# Reshaping a minibinder for a Wbl-type protein

The target is the 4Fe-4S Wbl-type domain-containing protein from Alloscardovia macacae.

Target sequence: MSEPRDVPCARIAAINTRIADQMFTETGSRALRFRARKLCEACPLRVPCLVKSFRQDATNDAIIGGLNYRERLAVRKKVAGEFQTTARRVGRLNASHVTRYLREHPEILDEARESVKTGYAAAHDKSEQKRSDRADYELKHMIQPTLFELLD

Starting binder: SARENLARVLEIIDESKGNFSEEQKREFKEALRAAVEQAFGKVVPDSELDDFIKILENAESNVEIRVSLMLFLYDYKQ

Structure prediction before any mutation:
């Protein structure tokens, strides 16, 4: 029953799934990760999407609700504390109750991001720059022809 | 042609880096409007083009601008 073509991530995937994959992963372009986070922050389904992800226990690098896995784990811990359960079991909670809680406490998402950002700042800058440069090169080679293909 | 107009749009984006002069805005709007009309047979209102330029001016990178353009064209292709 979702309207996947109406949300930004689904619209990008309908155009080109490889571009969407690169935008919505932690290992992609730094610039596009920033854009993907901003798209999710403006998305009306941000919180429902995030809550749905709580059933996942994989350490994948997907950006969901504008958050990477470590940031989502930080949110799960806060929810777990509120609902007197564990981060692993947050996915078993009533989704409507968790959604309401997160909507009533929008600061939780920002706090989770800031807590992980502080720990991440110690990461090696040169390795991250080289990865981002490679991702930008690959995206330029996908985006430009995709733009012209849309005119067909 | 639509492809020539899109190429001109991309040149303007690269030249301006998202900081459009008034002449660049006029040329950008003319080229983008023409590309959409030639490719999709649709007319883009002037106000929508102005709003789109504001979005591009708030972008933080060339890649972000190009993704925004991709979404813009996709919406008109429908």
């Amino acid at each position: 029953m979702s309207e996947p073509r109406d949300v930004p991530c689904a619209r990008i995937a309908a155009i080109n799934t490889r571009i969407a994959d690169q935008m919505f992963t932690e290992t992609g372009s730094r610039a596009l990760r920033f854009r993907a986070r901003k798209l999710c922050e403006a998305c009306p389904l941000r919180v429902p999407c995030l809550v749905k992800s709580f059933r996942q226990d994989a350490t994948n690098d997907a950006i969901i609700g504008g958050l990477n896995y470590r940031e989502r784990l930080a949110v799960r811990k806060k929810v777990a504390g509120e609902f007197q359960t564990t981060a692993r079991r947050v996915g078993r909670l009533n989704a409507s109750h968790v959604t309401r809680y997160l909507r009533e406490h929008p600061e939780i998402l920002d706090e989770a991001r800031e807590s992980v950002k502080t720990g991440y700042a110690a990461a090696h800058d040169k390795s991250e720059q080289k990865r981002s440069d490679r991702a930008d090169y690959e995206l330029k080679h996908m985006i430009q022809p995709t733009l012209f293909e849309l005119l067909d | 042609s639509a492809r020539e107009n899109l190429a001109r749009v991309l040149e303007i984006i690269d030249e301006s880096k998202g900081n459009f002069s008034e002449e660049q805005k006029r040329e950008f709007k003319e080229a983008l409007r023409a590309a959409v009309e030639q490719a999709f047979g649709k007319v883009v209102p002037d106000s929508e083009l102005d709003d789109f330029i504001k979005i591009l001016e708030n972008a933080e990178s060339n890649v972000e601008i190009r993704v925004s353009l991709m979404l813009f064209l996709y919406d008109y292709k429908q």

All structures and effects here are computed predictions, and real binding may differ.

## Around the target's Arg35 and Leu151

The first design, S68D, is a better predicted binder and becomes the incumbent, the design that new swaps build on. In binder helix 4, Ser68 hydrogen-bonds to the target's Arg35, whereas Asp68 forms a salt bridge with it. Pairing opposite charges probably explains the gain.

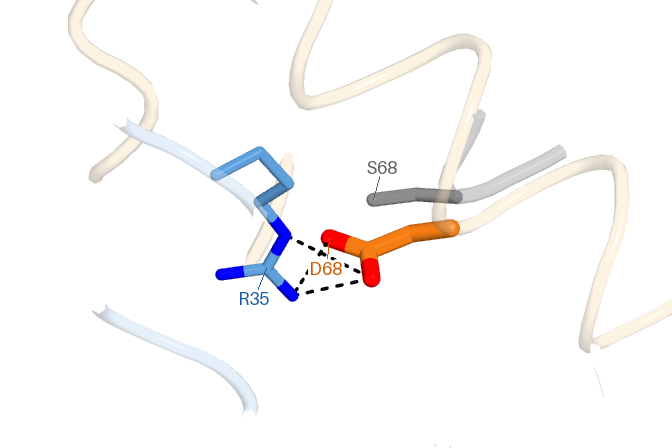
S68D beside the target's Arg35, with the old side chain in gray, the new one in orange and the target in blue. Throughout, dashed lines are the polar contacts of just the one model drawn; some don't hold up in repeat predictions, and the text doesn't count them.

With A2M and L73V, predicted affinity is lower, so neither stays. Met2 in helix 1 reaches the target's Leu151, which alanine only grazed, and Val73 in helix 4 still meets the target's Leu150. Helix 1 loses contacts with the target's Leu147 and Phe148, which may outweigh the new one.

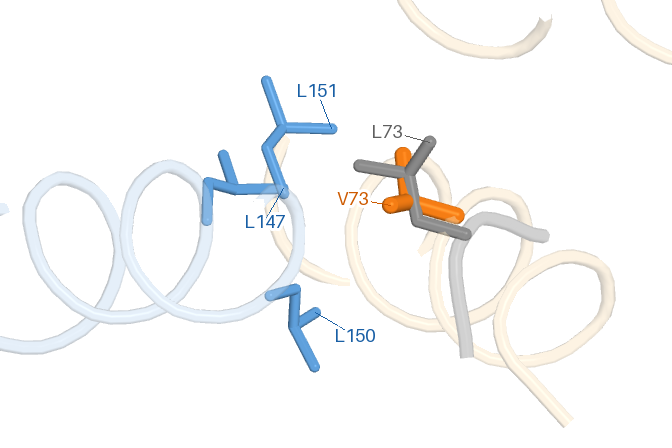
L73V near the target's Leu147, Leu150 and Leu151.

Pairing E60Q with E64F makes a poorer predicted binder. Both positions, one in a loop and one in helix 4, still touch the target's Phe34, but Glu64's salt bridge to the target's Lys38 disappears. Removing two negative charges beside this basic patch may be the cost.

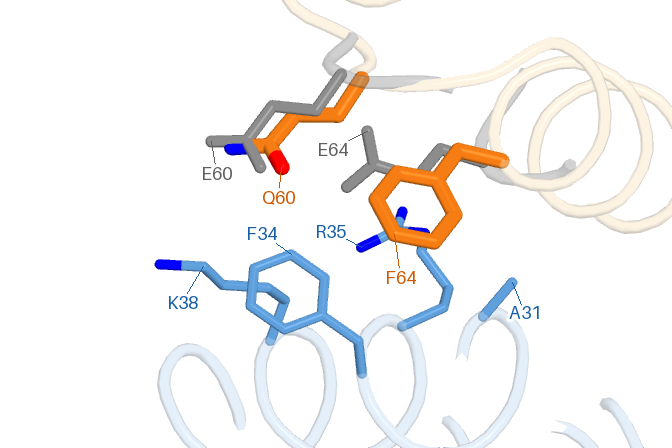
E60Q and E64F by the target's Phe34, Arg35 and Lys38.

D68Y, L71S and Q78E together give far lower predicted affinity. Tyr68 trades the salt bridge to the target's Arg35 for contact with its Leu39, plausibly a poor exchange. Ser71 makes a backbone hydrogen bond to the target's Arg11 but loses leucine's packing against Arg11 and Ile12. Binder position 78 has no lasting contact either way.

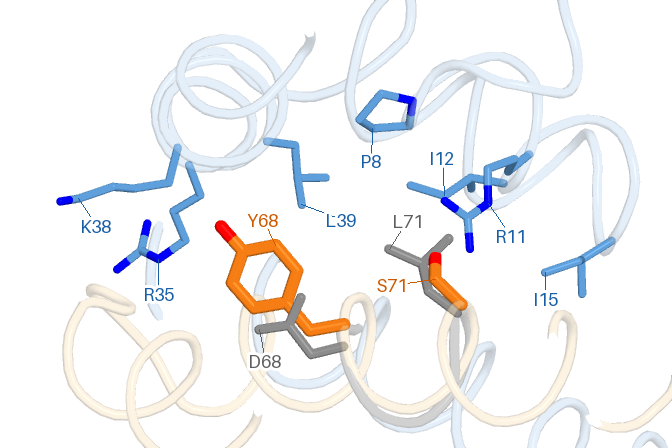
D68Y and L71S among the target's Arg11, Ile12, Arg35 and Leu39.

The design carrying A39R, E64Q and L71A is a poorer predicted binder. Arg39 in helix 2 adds hydrogen bonds to the target's backbone at Leu151 and Asp152. However, Gln64 lets go of the target's Phe34 and Lys38, and Ala71 hardly reaches the target, so the missing leucine bulk may contribute.

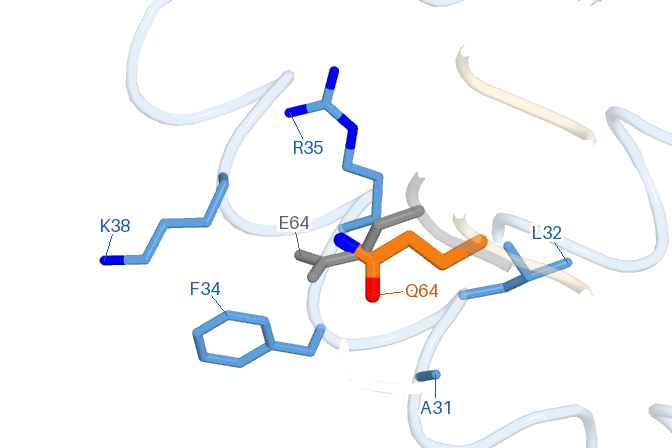
E64Q near the target's Phe34, Arg35 and Lys38.

Predicted affinity is lower with R3Y and L71Y. In helix 1, Tyr3 replaces a salt bridge to the target's Asp152 with a hydrogen bond and loses another to its Phe148 backbone. Tyr71 keeps leucine's partners and adds the target's Pro8. Either the lost charge or the bulkier side chain at 71 could be responsible, and S68D remains the only swap kept.

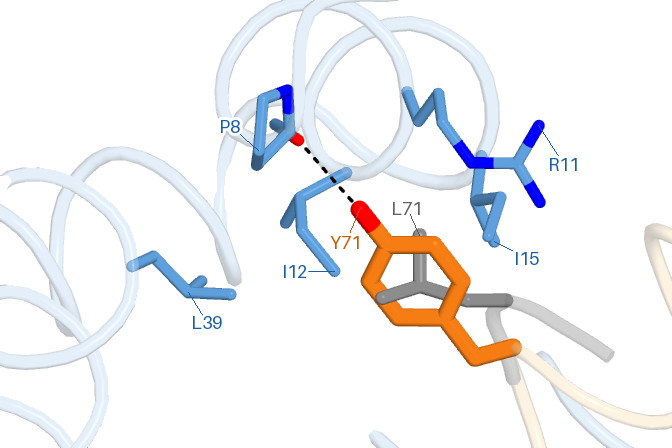
L71Y beside the target's Pro8, Arg11 and Ile12.

## The target's Leu139–Leu147 helix and the binder's outer positions

Combining R66Y and Y74S in helix 4 yields higher predicted affinity, and both join the incumbent. Tyr66 retains arginine's contacts with the target's Leu139 and Leu147 and adds Ile143, a greasy surface that plausibly suits a ring better than a charge. Ser74 stays against the target's Ile15 and hydrogen-bonds to its Arg11, where tyrosine simply rested. The two contributions cannot be separated.

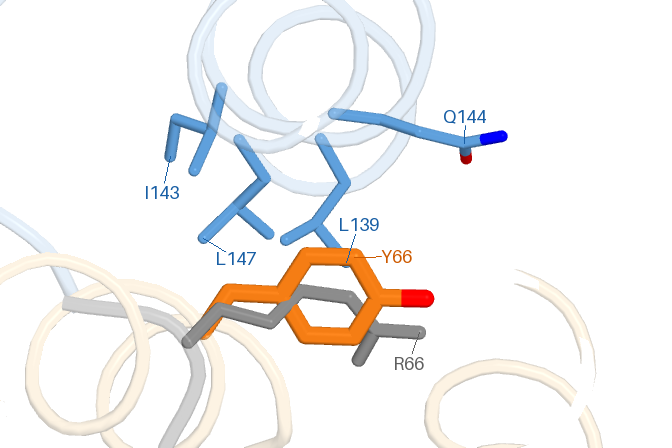
R66Y against the target's Leu139, Ile143, Gln144 and Leu147.

I13L in helix 1 and E23K in helix 2 make a far poorer predicted binder. Neither position steadily touches the target before or after. Contacts with the target's Ala31, Phe34 and Phe148 are lost elsewhere, suggesting an indirect effect whose cause is unclear.

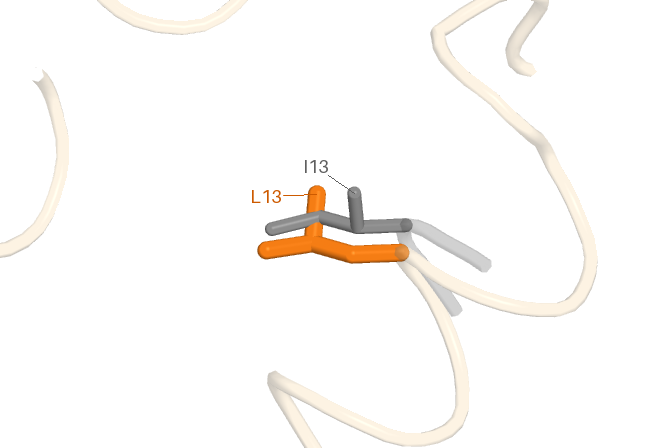
I13L, with no target residue close enough to draw.

A34K leaves predicted affinity about the same, and the incumbent stands. Neither alanine nor lysine at this helix 2 position engages the target.

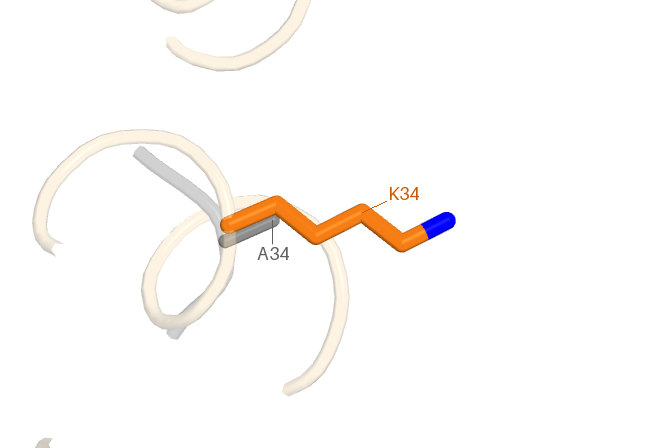
A34K, with no target residue within drawing range.

## Along binder helix 4 and the start of helix 1

V67R, D68G and L73F produce a far poorer predicted binder. The complex is too uncertain to assign new contacts. In the incumbent, Val67 lies against the target's Met23 and Arg35, Asp68 pairs with that arginine, and Leu73 only skims the target. Putting a positive charge near Arg35 while replacing its partner with helix-weakening glycine is a likely problem.

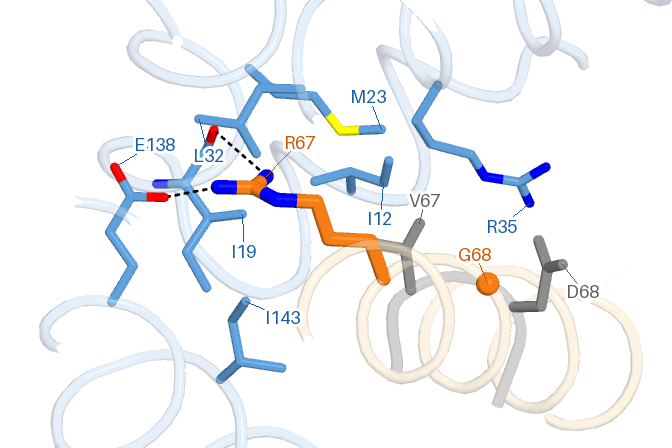
V67R and D68G in an uncertain arrangement near the target's Met23, Leu32 and Arg35.

On its own, L69I lowers predicted affinity. Both side chains touch the target's Leu147, while the binder's Tyr66 shifts from the target's Leu139 to Lys140. Isoleucine branches closer to the backbone and may sit less comfortably in this helix.

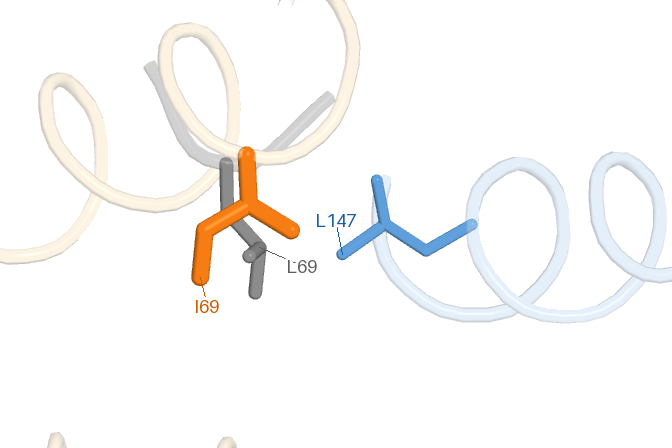
L69I next to the target's Leu147.

With A2R, N62L and E64G, the design is a better predicted binder and takes over as incumbent. Arg2 settles against the target's Leu151 and hydrogen-bonds to its backbone. Leu62 covers the target's Leu139, which asparagine only brushed. Gly64 gives up the salt bridge to the target's Lys38, so that pairing appears dispensable, while the binder's Glu60 gains one with the target's Arg35. Any of the three swaps could drive the gain.

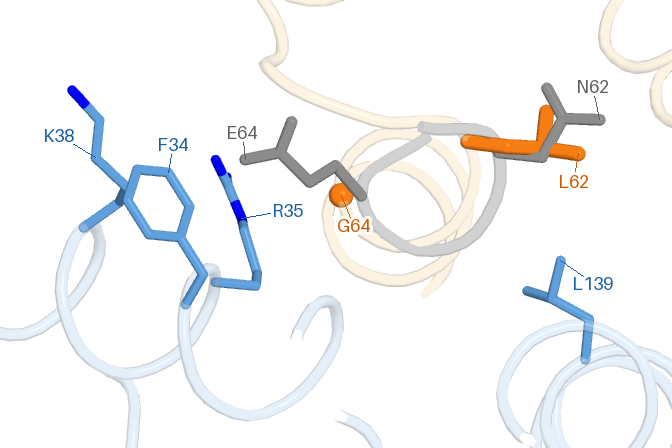
N62L and E64G with the target's Phe34, Arg35, Lys38 and Leu139.

Predicted affinity is far lower after R3G, S61A and V63G. Gly3 loses arginine's hold on the target's Phe148 and Asp152, and Gly63 loses valine's close fit against the target's Ala31, Leu32 and Leu139. Binder loop position 61 stays marginal. The glycines probably leave gaps and loosen their helices.

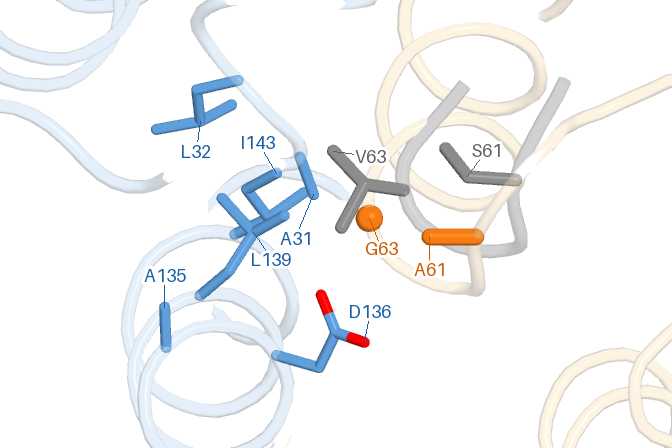
S61A and V63G near the target's Ala31, Leu32 and Leu139.

Y66L alone is a poorer predicted binder. Leucine reaches the same target residues as tyrosine, Leu139, Ile143 and Leu147, though some contacts slip elsewhere, including that of binder Ser74 with the target's Ile15. A flat ring may fill this site better.

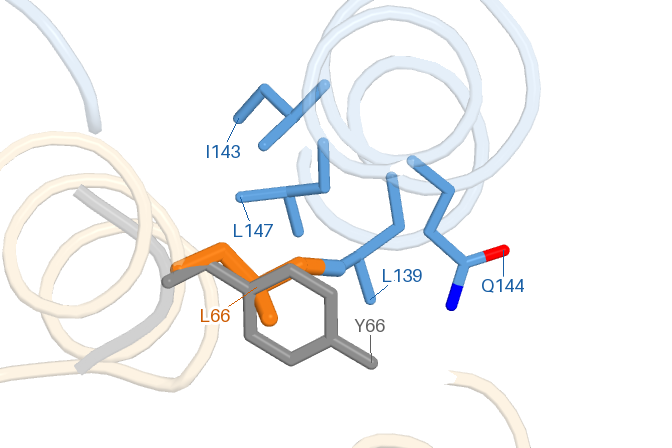
Y66L facing the target's Leu139, Ile143, Gln144 and Leu147.

Together, E60R, V63N and D75E lower predicted affinity. Arg60 cannot keep the salt bridge to the target's Arg35. Asn63 hydrogen-bonds to the target's Asp136 backbone but leaves its Ala31 and Leu139. Since Glu75 preserves the salt bridge to the target's Arg11, the charge reversal and the lost valine are likelier causes.

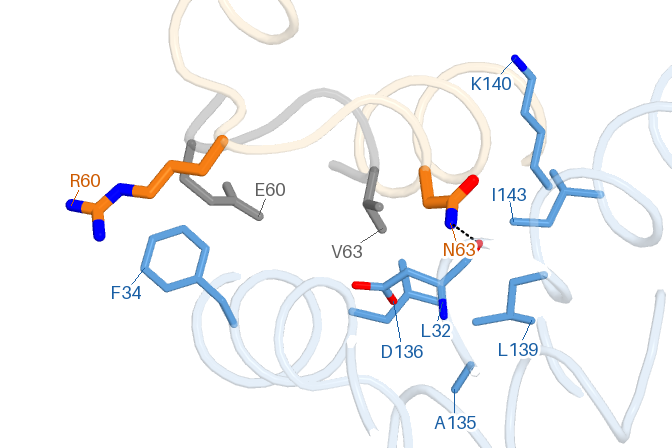
E60R and V63N among the target's Leu32, Phe34, Asp136 and Leu139.

The combination of V9A, S61Y and Y66L is a poorer predicted binder. Position 9 in helix 1 stays off the interface, and Tyr61 gains the target's Ala31 and Phe34. Leu66, already unfavorable alone, here drifts off the target's Leu139 and Leu147, and binder Glu60 loses its salt bridge. Both losses may contribute.

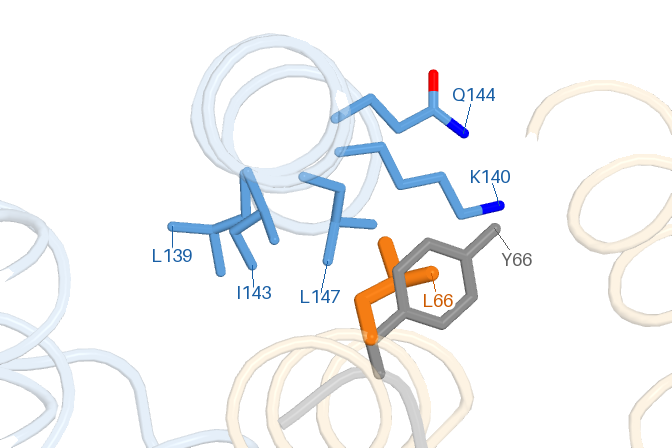
Y66L with the target's Leu139, Lys140, Ile143 and Leu147.

## Beside the target's Ile15 and Gln144

Predicted affinity is essentially unchanged by S74N, so serine stays. Asn74 keeps the target's Ile15 and adds its Leu150, perhaps offsetting the lost hydrogen bonds to its Arg11.

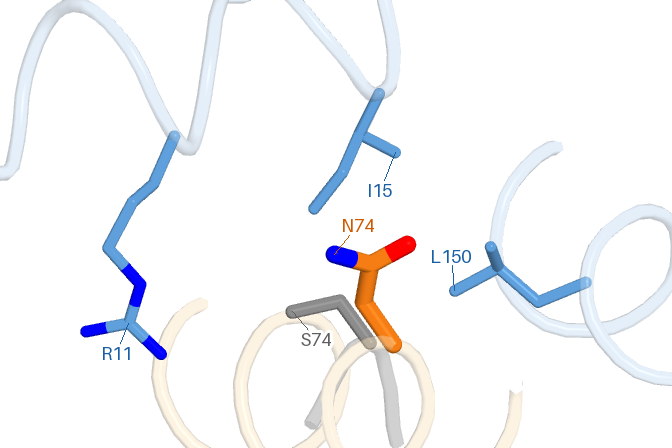
S74N near the target's Arg11, Ile15 and Leu150.

Y66H gives a comparable predicted binder, and the incumbent holds. His66 keeps tyrosine's partners and hydrogen-bonds to the target's Gln144. Binder Leu62 loses the target's Leu139, just as it does with Y66L, so ring shape seems a better explanation for the difference between histidine and leucine.

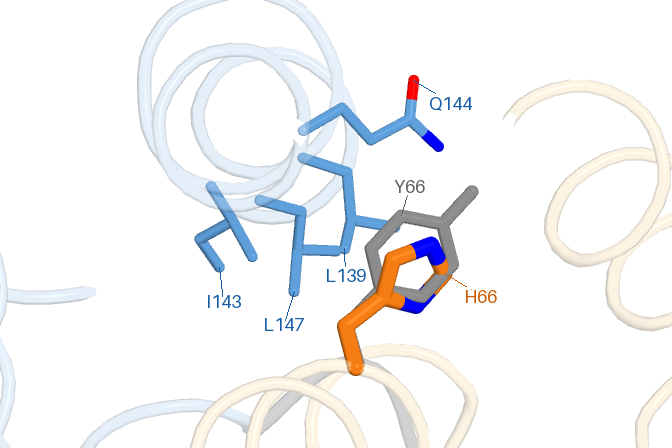
Y66H against the target's Leu139, Ile143, Gln144 and Leu147.

## The whole interface

The best design carries A2R, N62L, E64G, R66Y, S68D and Y74S, and its predicted affinity is far higher than the starting binder's.

Final binder: SRRENLARVLEIIDESKGNFSEEQKREFKEALRAAVEQAFGKVVPDSELDDFIKILENAESLVGIYVDLMLFLSDYKQ

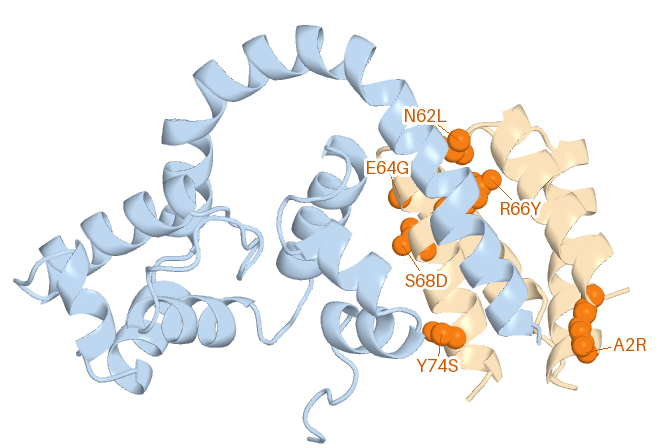
The final complex, with the target in pale blue, the binder in pale orange and the changed side chains as orange spheres.

The predictions favor a hydrophobic interface edged with matched charges. Binder Leu6, Leu10, Phe40 and Leu69 cover the target's Leu147, Phe148, Leu150 and Leu151, while binder Met70 meets its Ile12, Ile15 and Ile19. Of these binder positions, only 69 is varied.

Single swaps give the clearest guidance: aspartate at binder position 68 facing the target's Arg35, tyrosine or histidine at 66, and leucine over isoleucine at 69. Serine and asparagine serve about equally at 74.

Grouped swaps more tentatively favor binder arginines at 2 and 3, an acid at 60, and aliphatic side chains at 62, 63, 67 and 71. Either acid at 75 pairs with the target's Arg11. The predictions argue against placing positive charge near the target's Arg35, reducing binder Arg3 or Val63 to glycine, and assuming that every position away from the interface is free to change.